Shaping a nanobody against a viral RNA polymerase

The starting design is a 113-residue nanobody that sits against two loop stretches of its target, a DNA-directed RNA polymerase from a viral metagenome (the sequence may be just one domain). Every structure and outcome here is computed, with no binding measurement behind it.

Target: MDLHPEVKPIFRNEVNDALKQPRITMPFFTKYEFVVLMSARAQQIAEGSKPLVSLDGLRTSDPRFLDRVVRREIEQRKLPYLIRRQLPSGLSEYWSAQELELIW

Starting nanobody: QVQLQESGGGLVQAGGSLRLSCAASGNVEGILALGWYRQAPGKEREFVAAISRFGKAEYADSVKGRFTISRDNAKNTVYLQMNSLKPEDTAVYYCASYNLAYWGQGTQVTVSS

A model of the two together, with the target as the first chain:
Amino acid sequence: MDLHPEVKPIFRNEVNDALKQPRITMPFFTKYEFVVLMSARAQQIAEGSKPLVSLDGLRTSDPRFLDRVVRREIEQRKLPYLIRRQLPSGLSEYWSAQELELIW
Amino acid sequence: QVQLQESGGGLVQAGGSLRLSCAASGNVEGILALGWYRQAPGKEREFVAAISRFGKAEYADSVKGRFTISRDNAKNTVYLQMNSLKPEDTAVYYCASYNLAYWGQGTQVTVSS
């Protein structure tokens, strides 16, 4: 599945129309989608982007600090990312990261 | 090399209940979630419900409140409890892995009015 780095907030009409299409895949992140999303978002924060969640209870000295921040962002459904799933048929499904459940 | 076997389908009157089972066998350790799909005659296959190996469940809007998915990890079996059945629930119900690589043969559910 490809992440679309050009994805704007969900209010874009073309993205909204794609997100309304019926889906056959399950509403869970794949491991690949999670790894790519985690890496991309952690890099954005490392480059100065502000976290979209409260950092209460997190310590900046933790070597896993960025991973914990991004996981909280995913769990609180704050990340405005579009995920494309290309089906074996060649058709694509589009999911907001905010629609997917993290299962590990 | 995963086998999925559905059971529990049948004929039931509207308002009734059925419980479907999906038993997974073979190399099941990589399966993170199992779910149910259904296909009515002349319609496309649609998502019904899924449950992760950690017990997180998701449902289609059309079945929320009426269907409950559950999992017995010791038996590698997923159950779909279908209550308050409607004629619109008539379909062949398929069990599938979350990556859609493995599918069962299907079990017929028929809800008479």
């Amino acid at each position: 599945m490809d992440l679309h780095p050009e994805v704007k907030p969900i209010f874009r009409n073309e993205v909204n129309d794609a997100l309304k299409q019926p889906r056959i895949t399950m509403p869970f992140f794949t491991k690949y989608e999670f790894v790519v999303l985690m890496s991309a978002r952690a890099q954005q924060i490392a480059e100065g982007s502000k976290p979209l969640v409260s950092l209460d209870g997190l310590r900046t000295s933790d070597p896993r600090f960025l991973d914990r921040v991004v996981r909280r962002e995913i769990e609180q459904r704050k990340l405005p990312y579009l995920i494309r799933r290309q089906l074996p048929s060649g058709l694509s499904e589009y999911w907001s990261a905010q629609e997917l459940e993290l299962i590990w | 090399q995963v086998q999925l076997q559905e059971s529990g389908g049948g004929l039931v009157q509207a308002g009734g209940s059925l419980r479907l089972s999906c038993a997974a066998s073979g190399n099941v350790e990589g399966i993170l979630a199992l779910g149910w799909y259904r296909q009515a005659p002349g319609k496309e296959r649609e998502f019904v419900a899924a449950i992760s190996r950690f017990g997180k469940a998701e449902y289609a809007d059309s079945v929320k409140g009426r269907f409950t998915i559950s999992r017995d990890n010791a038996k590698n079996t997923v159950y779909l409890q279908m209550n308050s059945l409607k004629p619109e629930d008539t379909a062949v119900y398929y069990c599938a892995s979350y990556n859609l690589a493995y599918w069962g043969q299907g079990t017929q559910v028929t809800v008479s009015s």

Residues are numbered sequentially along each chain, not by an antibody scheme. The binder's Y37, F47, A50, A33, Y98 and L100 cover target I24 through F28 and T30, and Y37 hydrogen-bonds to the I24 backbone. At the target's C-terminal tail, binder L32, S52 and F54 meet I103, with F54 also reaching W104. Binder K56 forms a salt bridge with target E101, and binder E58 lies nearby. Each mutant is made from the best design so far and compared with it.

1. Binder L100, in CDR3, rests against target T25. How does predicted affinity change with L100->N? Prediction: It falls, and the mutant has no reliable placement on the target. Asparagine is similar in size to leucine but polar, so the likely cost is a lost nonpolar contact. L100 stays.

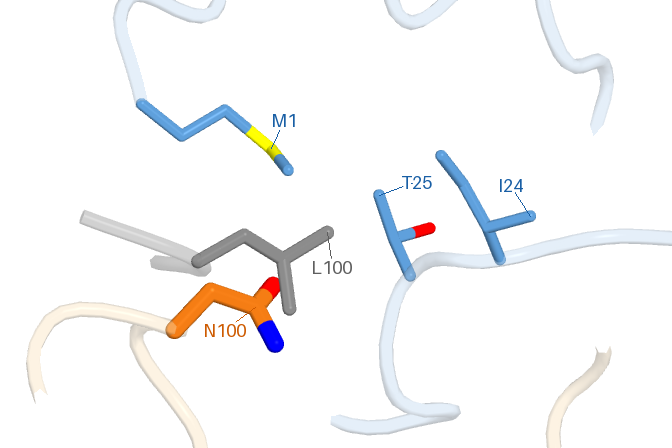
Binder L100->N beside target M1, I24 and T25, with the old side chain gray, the new one orange and target residues blue. Only one of the repeated predictions is pictured each time, with dashes for its possible hydrogen bonds; a bond that most other predictions lack is treated as absent in the text.

2. Binder L32, in CDR1, leans on target I103. Does L32->R reduce affinity for the target? Prediction: No, modelled affinity increases. R32 keeps the I103 contact, hydrogen-bonds to that residue's backbone and reaches W104. Binder Y98 shifts from M26 to I103 and W104, and S52 from I103 to F28. Arginine probably suits the tail because its long stem can lie along nonpolar groups while its tip donates a hydrogen bond. R32 is carried forward.

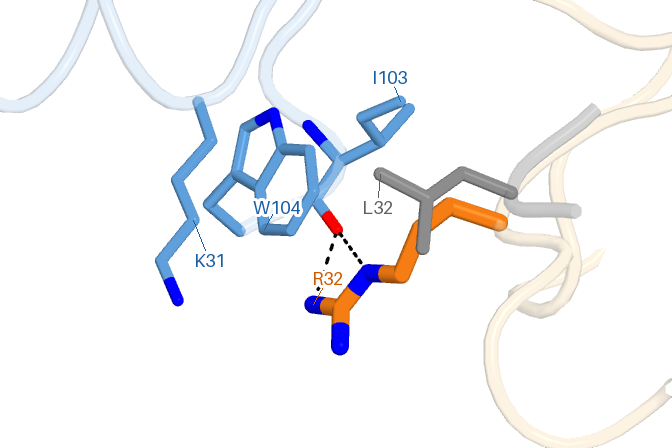
Binder L32->R with target K31, I103 and W104.

3. Binder N99, in CDR3, has no lasting contact with the target. Should N99->Y be considered a downgrade from the best design so far? Prediction: No, it is essentially a lateral move. Y99 lies against target T30 and hydrogen-bonds to the K31 backbone, while binder F47 loses touch with M26. The gains and the loss may cancel. N99 stays.

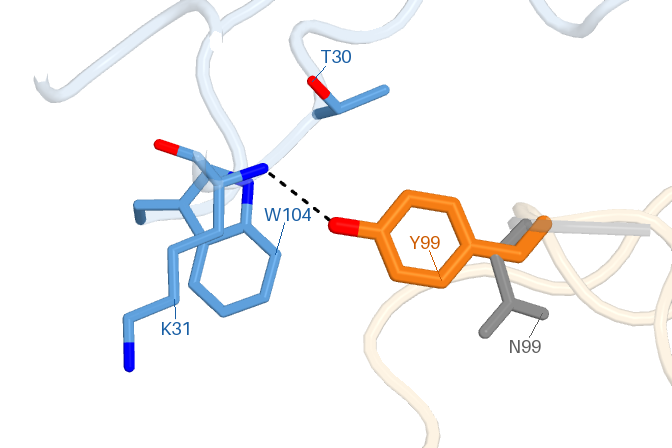
Binder N99->Y with target T30, K31 and W104.

4. Binder A96, at the base of CDR3, only grazes target M26. What does A96->Y do to predicted affinity? Prediction: It falls sharply, and no convincing complex emerges. A light contact need not mean there is spare room, and the tyrosine ring probably crowds M26 or the binder residues around it. A96 is retained.

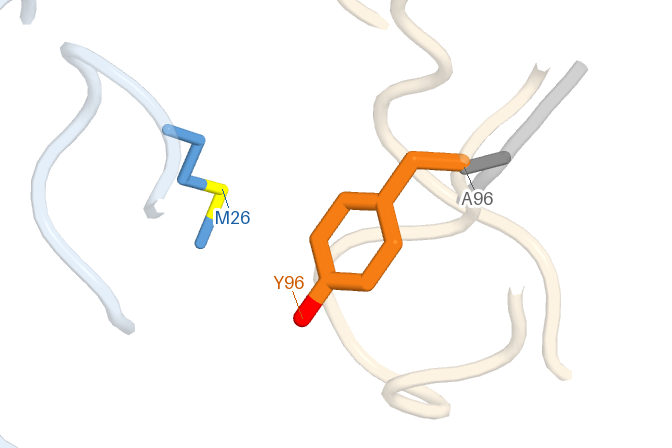
Binder A96->Y next to target M26.

5. Binder R32 holds target I103 and W104, E58 in CDR2 lies against P27 and F28 near the like-charged E101, and A96 brushes M26. Do R32->V, E58->S and A96->L together reduce affinity? Prediction: Yes, affinity seems to decrease, and the binder's placement becomes uncertain. Valine cannot make arginine's side-chain hydrogen bond, serine has less reach than glutamate, and leucine may crowd M26. The loss cannot be assigned to any one substitution, and none is kept.

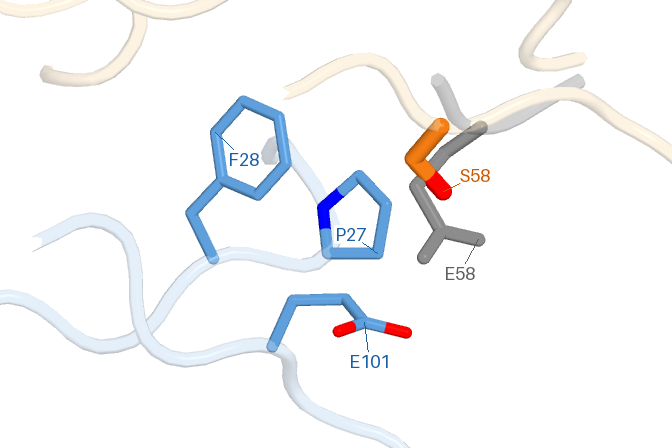
Binder E58->S, one of this mutant's substitutions, with target P27, F28 and E101.

6. Binder Y98, in CDR3, sits against target I103 and W104. Would Y98->R count as a downgrade? Prediction: Yes, a large one, with no dependable bound arrangement. The substitution puts a charge among nonpolar target side chains, where it probably sheds water without finding a partner. What arginine offers at binder position 32 does not transfer here, and Y98 stays.

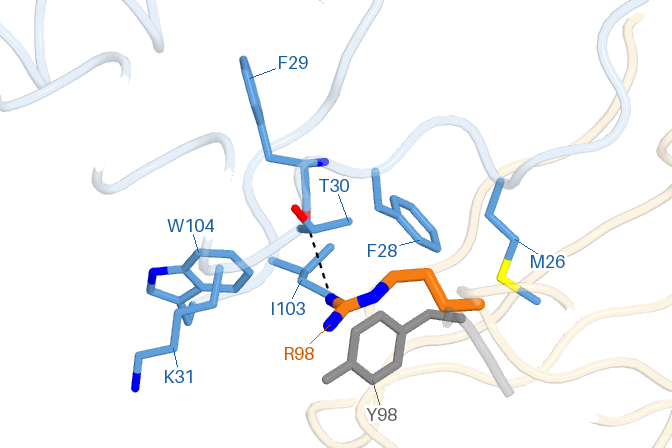
Binder Y98->R among target M26, F28, F29, T30, K31, I103 and W104.

7. Binder F54, in CDR2, now touches target I103. How does predicted affinity respond to F54->H? Prediction: It holds steady. The smaller, more polar histidine makes no persistent target contact, which suggests that the phenylalanine ring contributes little in this design. With nothing gained, F54 remains.

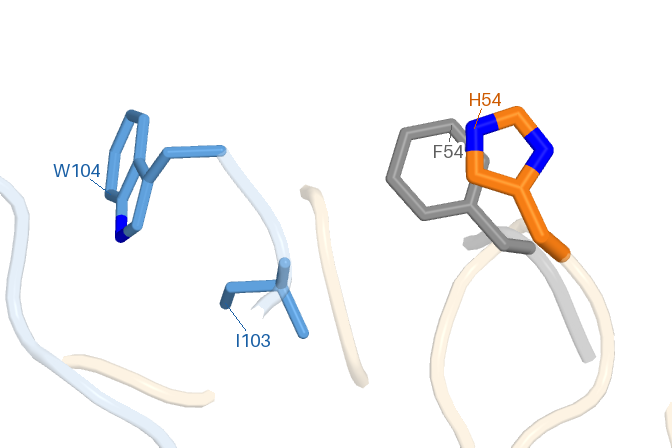
Binder F54->H near target I103 and W104.

8. Binder G35, at the end of CDR1, makes only glancing contact with target M26. Does G35->V reduce affinity? Prediction: Yes, affinity seems to decrease greatly, and the mutant cannot be placed with confidence. Glycine's lack of a side chain may leave the space that M26 needs. A branched valine could fill that space or strain the nanobody's own fold. G35 is kept.

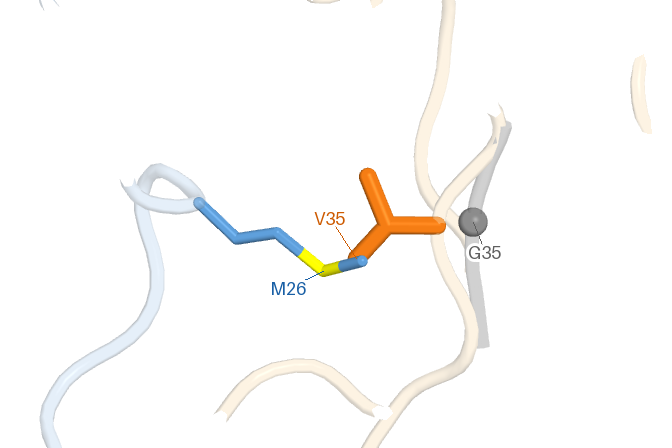
Binder G35->V beside target M26, with the mutant laid onto the earlier design's pose.

9. Binder A50, in CDR2, nestles against target F28. Is A50->L a downgrade from the best design so far? Prediction: Yes, a severe one, leaving no trustworthy model of the complex. Leucine is chemically compatible with a phenylalanine ring, so size is the likelier problem. Alanine's methyl group seems to fill the available room already, and it stays.

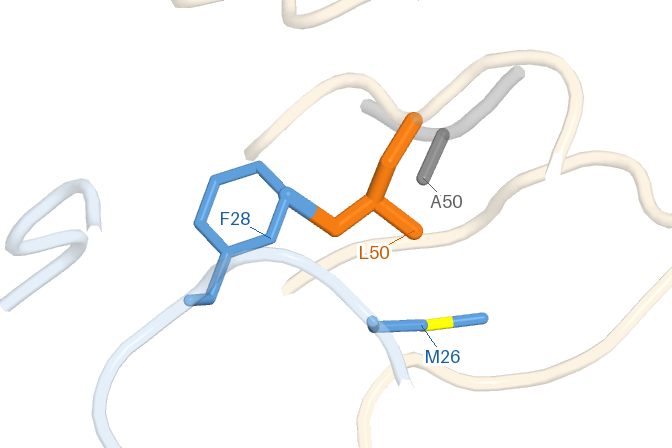
Binder A50->L with target M26 and F28.

10. Binder E58 lies against target P27 and F28, with its negative charge close to E101. What change in predicted affinity follows E58->R? Prediction: It rises greatly. R58 still touches P27, now lies along E101 and forms a salt bridge with it, and hydrogen-bonds to the backbone of target E99. Binder F54 also picks up L102. The likely reason is that a single substitution turns repulsion into attraction and adds a backbone anchor. R58 is carried forward.

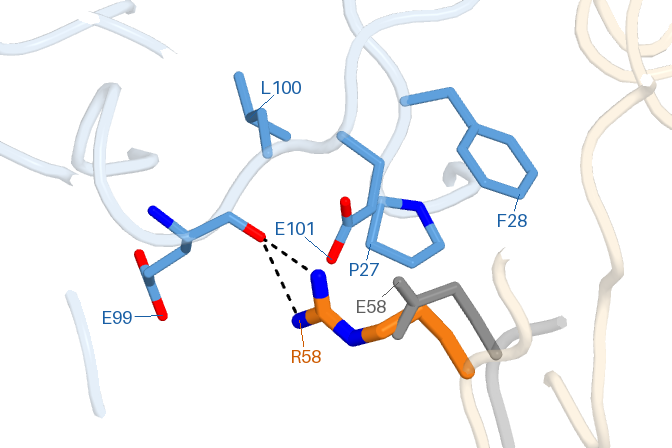
Binder E58->R with target P27, F28, E99, L100 and E101.

11. Binder A50 touches target M26 and F28, R58 engages P27, E99 and E101, and S97 in CDR3 skims M26. Does combining A50->W, R58->L and S97->W reduce affinity? Prediction: Yes, modelled affinity drops steeply, and no clear binding position is found. Two large rings arrive near M26 while the arginine's salt bridge and hydrogen bond are removed. Crowding at position 50 would agree with the leucine result, but the effects cannot be separated. All three substitutions are dropped.

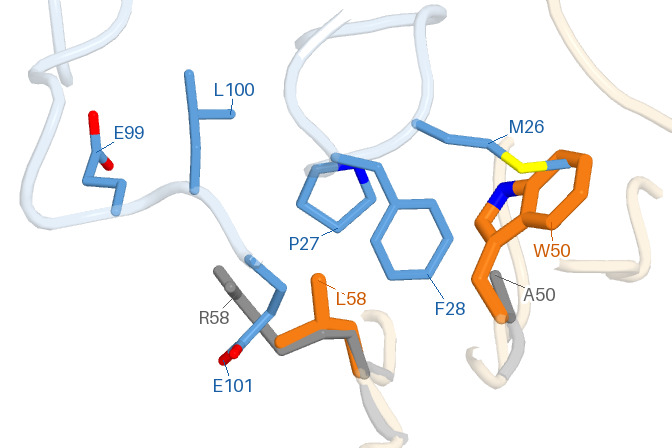
Binder R58->L and A50->W with target M26, P27, F28, E99, L100 and E101, the mutant laid onto the earlier design's pose.

12. Binder A33, in CDR1, presses against target F28. Should A33->T be considered a downgrade? Prediction: Yes, a major one, and the mutant fails to settle into a credible complex. Threonine adds only a methyl and a hydroxyl group, but that branch may be too bulky or too polar beside the F28 ring. A33 stays.

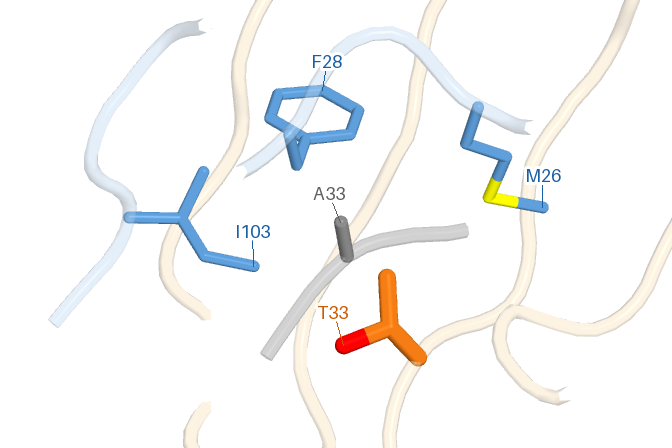
Binder A33->T with target M26, F28 and I103.

13. Binder F54 touches target L102 and I103, Y98 touches I103 and W104, and N99 has no regular partner. How does predicted affinity change with F54->I, Y98->L and N99->Y together? Prediction: It rises. I54 keeps I103, L98 fits against M26, F28 and W104, and Y99 meets T30. Binder K56 gains a salt bridge to E101 and a hydrogen bond to the L102 backbone, while S52 returns from F28 to I103. Binder F47 loses M26, and R58 no longer lies along E101. Leucine may help by linking the two target stretches, though this mutant alone cannot apportion the credit. All three substitutions are carried forward.

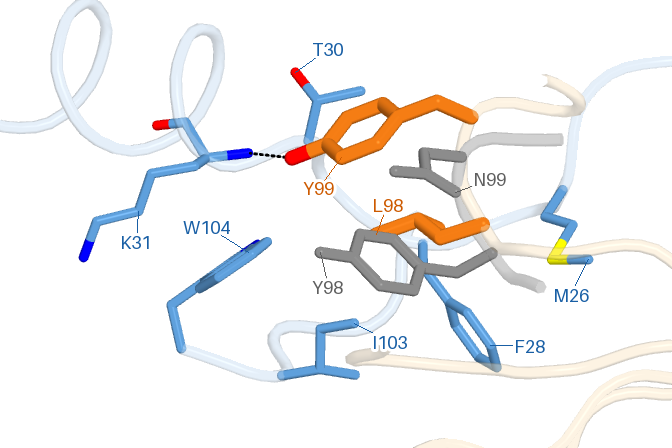
Binder Y98->L and N99->Y with target M26, F28, T30, K31, I103 and W104.

14. Binder E29, in CDR1, makes no sustained contact with the target. Does E29->S reduce affinity? Prediction: Yes, affinity seems to decrease a great deal, and the bound arrangement is left in doubt. The contacts do not explain this. An effect on the shape of CDR1 is possible, but only a guess. E29 is retained.

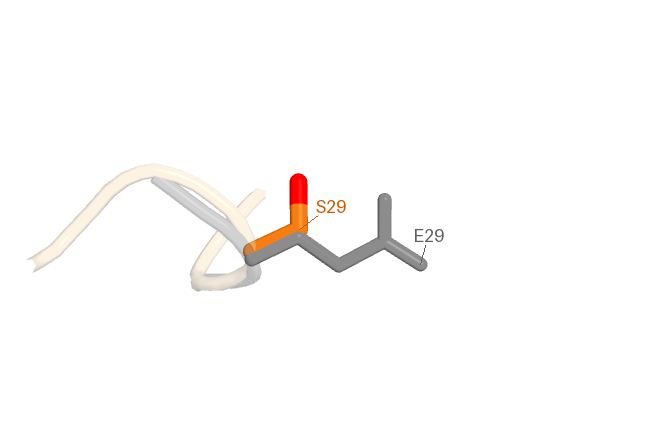
Binder E29->S laid onto the earlier design's pose, with no target residue close enough to draw.

15. Binder V28, also in CDR1, has no consistent target partner either. Would V28->T be a downgrade? Prediction: No, essentially a lateral move. T28 likewise stays clear of the target, and its similar branched shape probably leaves the loop undisturbed. V28 remains.

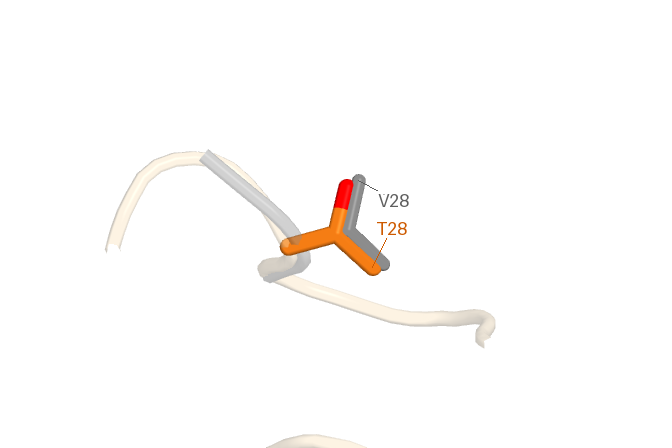
Binder V28->T, with no target residue near enough to be shown.

16. Binder Y99 rests on target T30. What happens to predicted affinity with Y99->N, which restores the original residue? Prediction: It falls. N99 merely brushes target M1, and binder R58 loses its salt bridge with E101. The ring may therefore help seat the whole binder. Since tyrosine made little difference in mutant 3, its value appears to depend on the other substitutions now present. Y99 is kept.

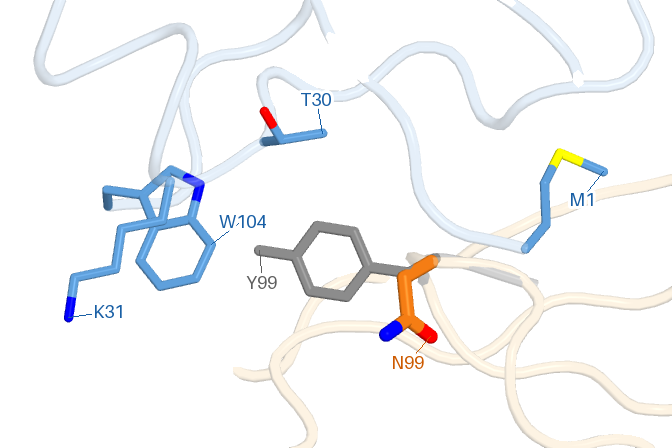
Binder Y99->N with target M1, T30, K31 and W104.

17. Binder R53, in CDR2, forms no stable contact with the target. Does R53->K reduce affinity? Prediction: No, affinity seems steady. K53 also finds no partner, although binder L98 gains a contact with target I103. Exchanging one positive side chain for another away from the contact surface probably changes little. R53 stays.

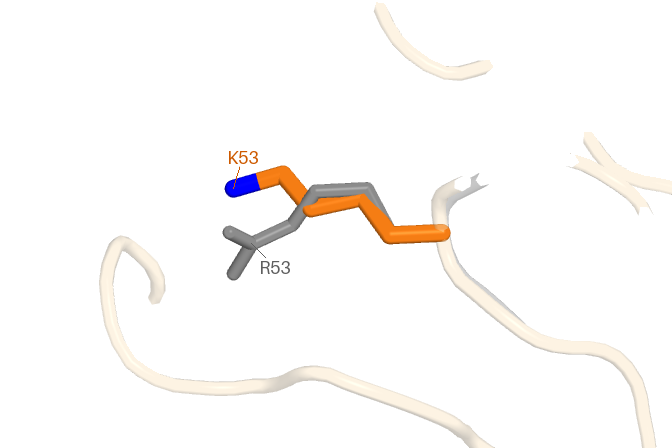
Binder R53->K, with no target residue within drawing range.

The best design overall is mutant 13, which carries L32->R, F54->I, E58->R, Y98->L and N99->Y. It is predicted to bind far better than the start, and its interface is modelled with confidence.

Final nanobody: QVQLQESGGGLVQAGGSLRLSCAASGNVEGIRALGWYRQAPGKEREFVAAISRIGKARYADSVKGRFTISRDNAKNTVYLQMNSLKPEDTAVYYCASLYLAYWGQGTQVTVSS

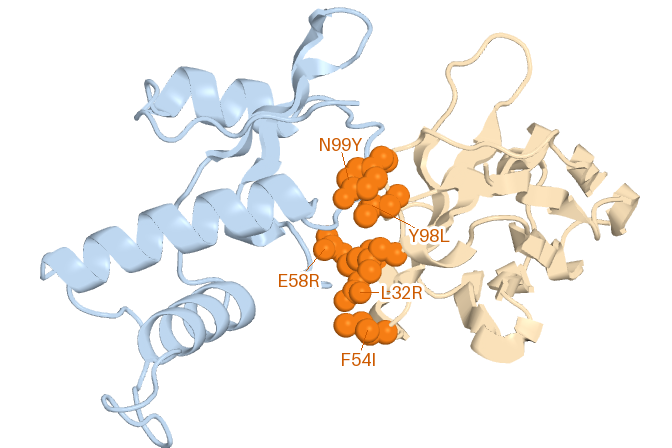
The whole final complex, with the target pale blue, the binder pale orange and the side chains that differ from the start as orange spheres.

The predictions favor a close, largely nonpolar fit around target M26, P27 and F28. Binder G35, A33, A50 and A96 appear best left small, since every mutant that enlarges one of them fares worse. Binder Y37 and F47, never varied here, supply aromatic surface, with Y37 also bonding to the I24 backbone. Position 98 suits an uncharged, hydrophobic side chain, finally a leucine spanning M26, F28 and W104. Leucine at binder position 100 is favored against T25, and tyrosine at 99 against T30 once the other substitutions are present.

At the target's tail, the predictions favor long, positive side chains that can also donate hydrogen bonds. Binder R32 holds the I103 backbone and lies against I103 and W104. Binder R58 gives the largest single gain, pairing with E101 and, in the final model, bonding to the P27 and E99 backbones, despite the like charge of target R77 nearby. Binder K56 also pairs with E101, while position 54 seems more tolerant.

The predictions argue against added bulk beside target M26 and F28, a negative charge facing E101, arginine at binder position 98 and asparagine at 100. They also favor keeping binder E29, although it has no steady contact with the target.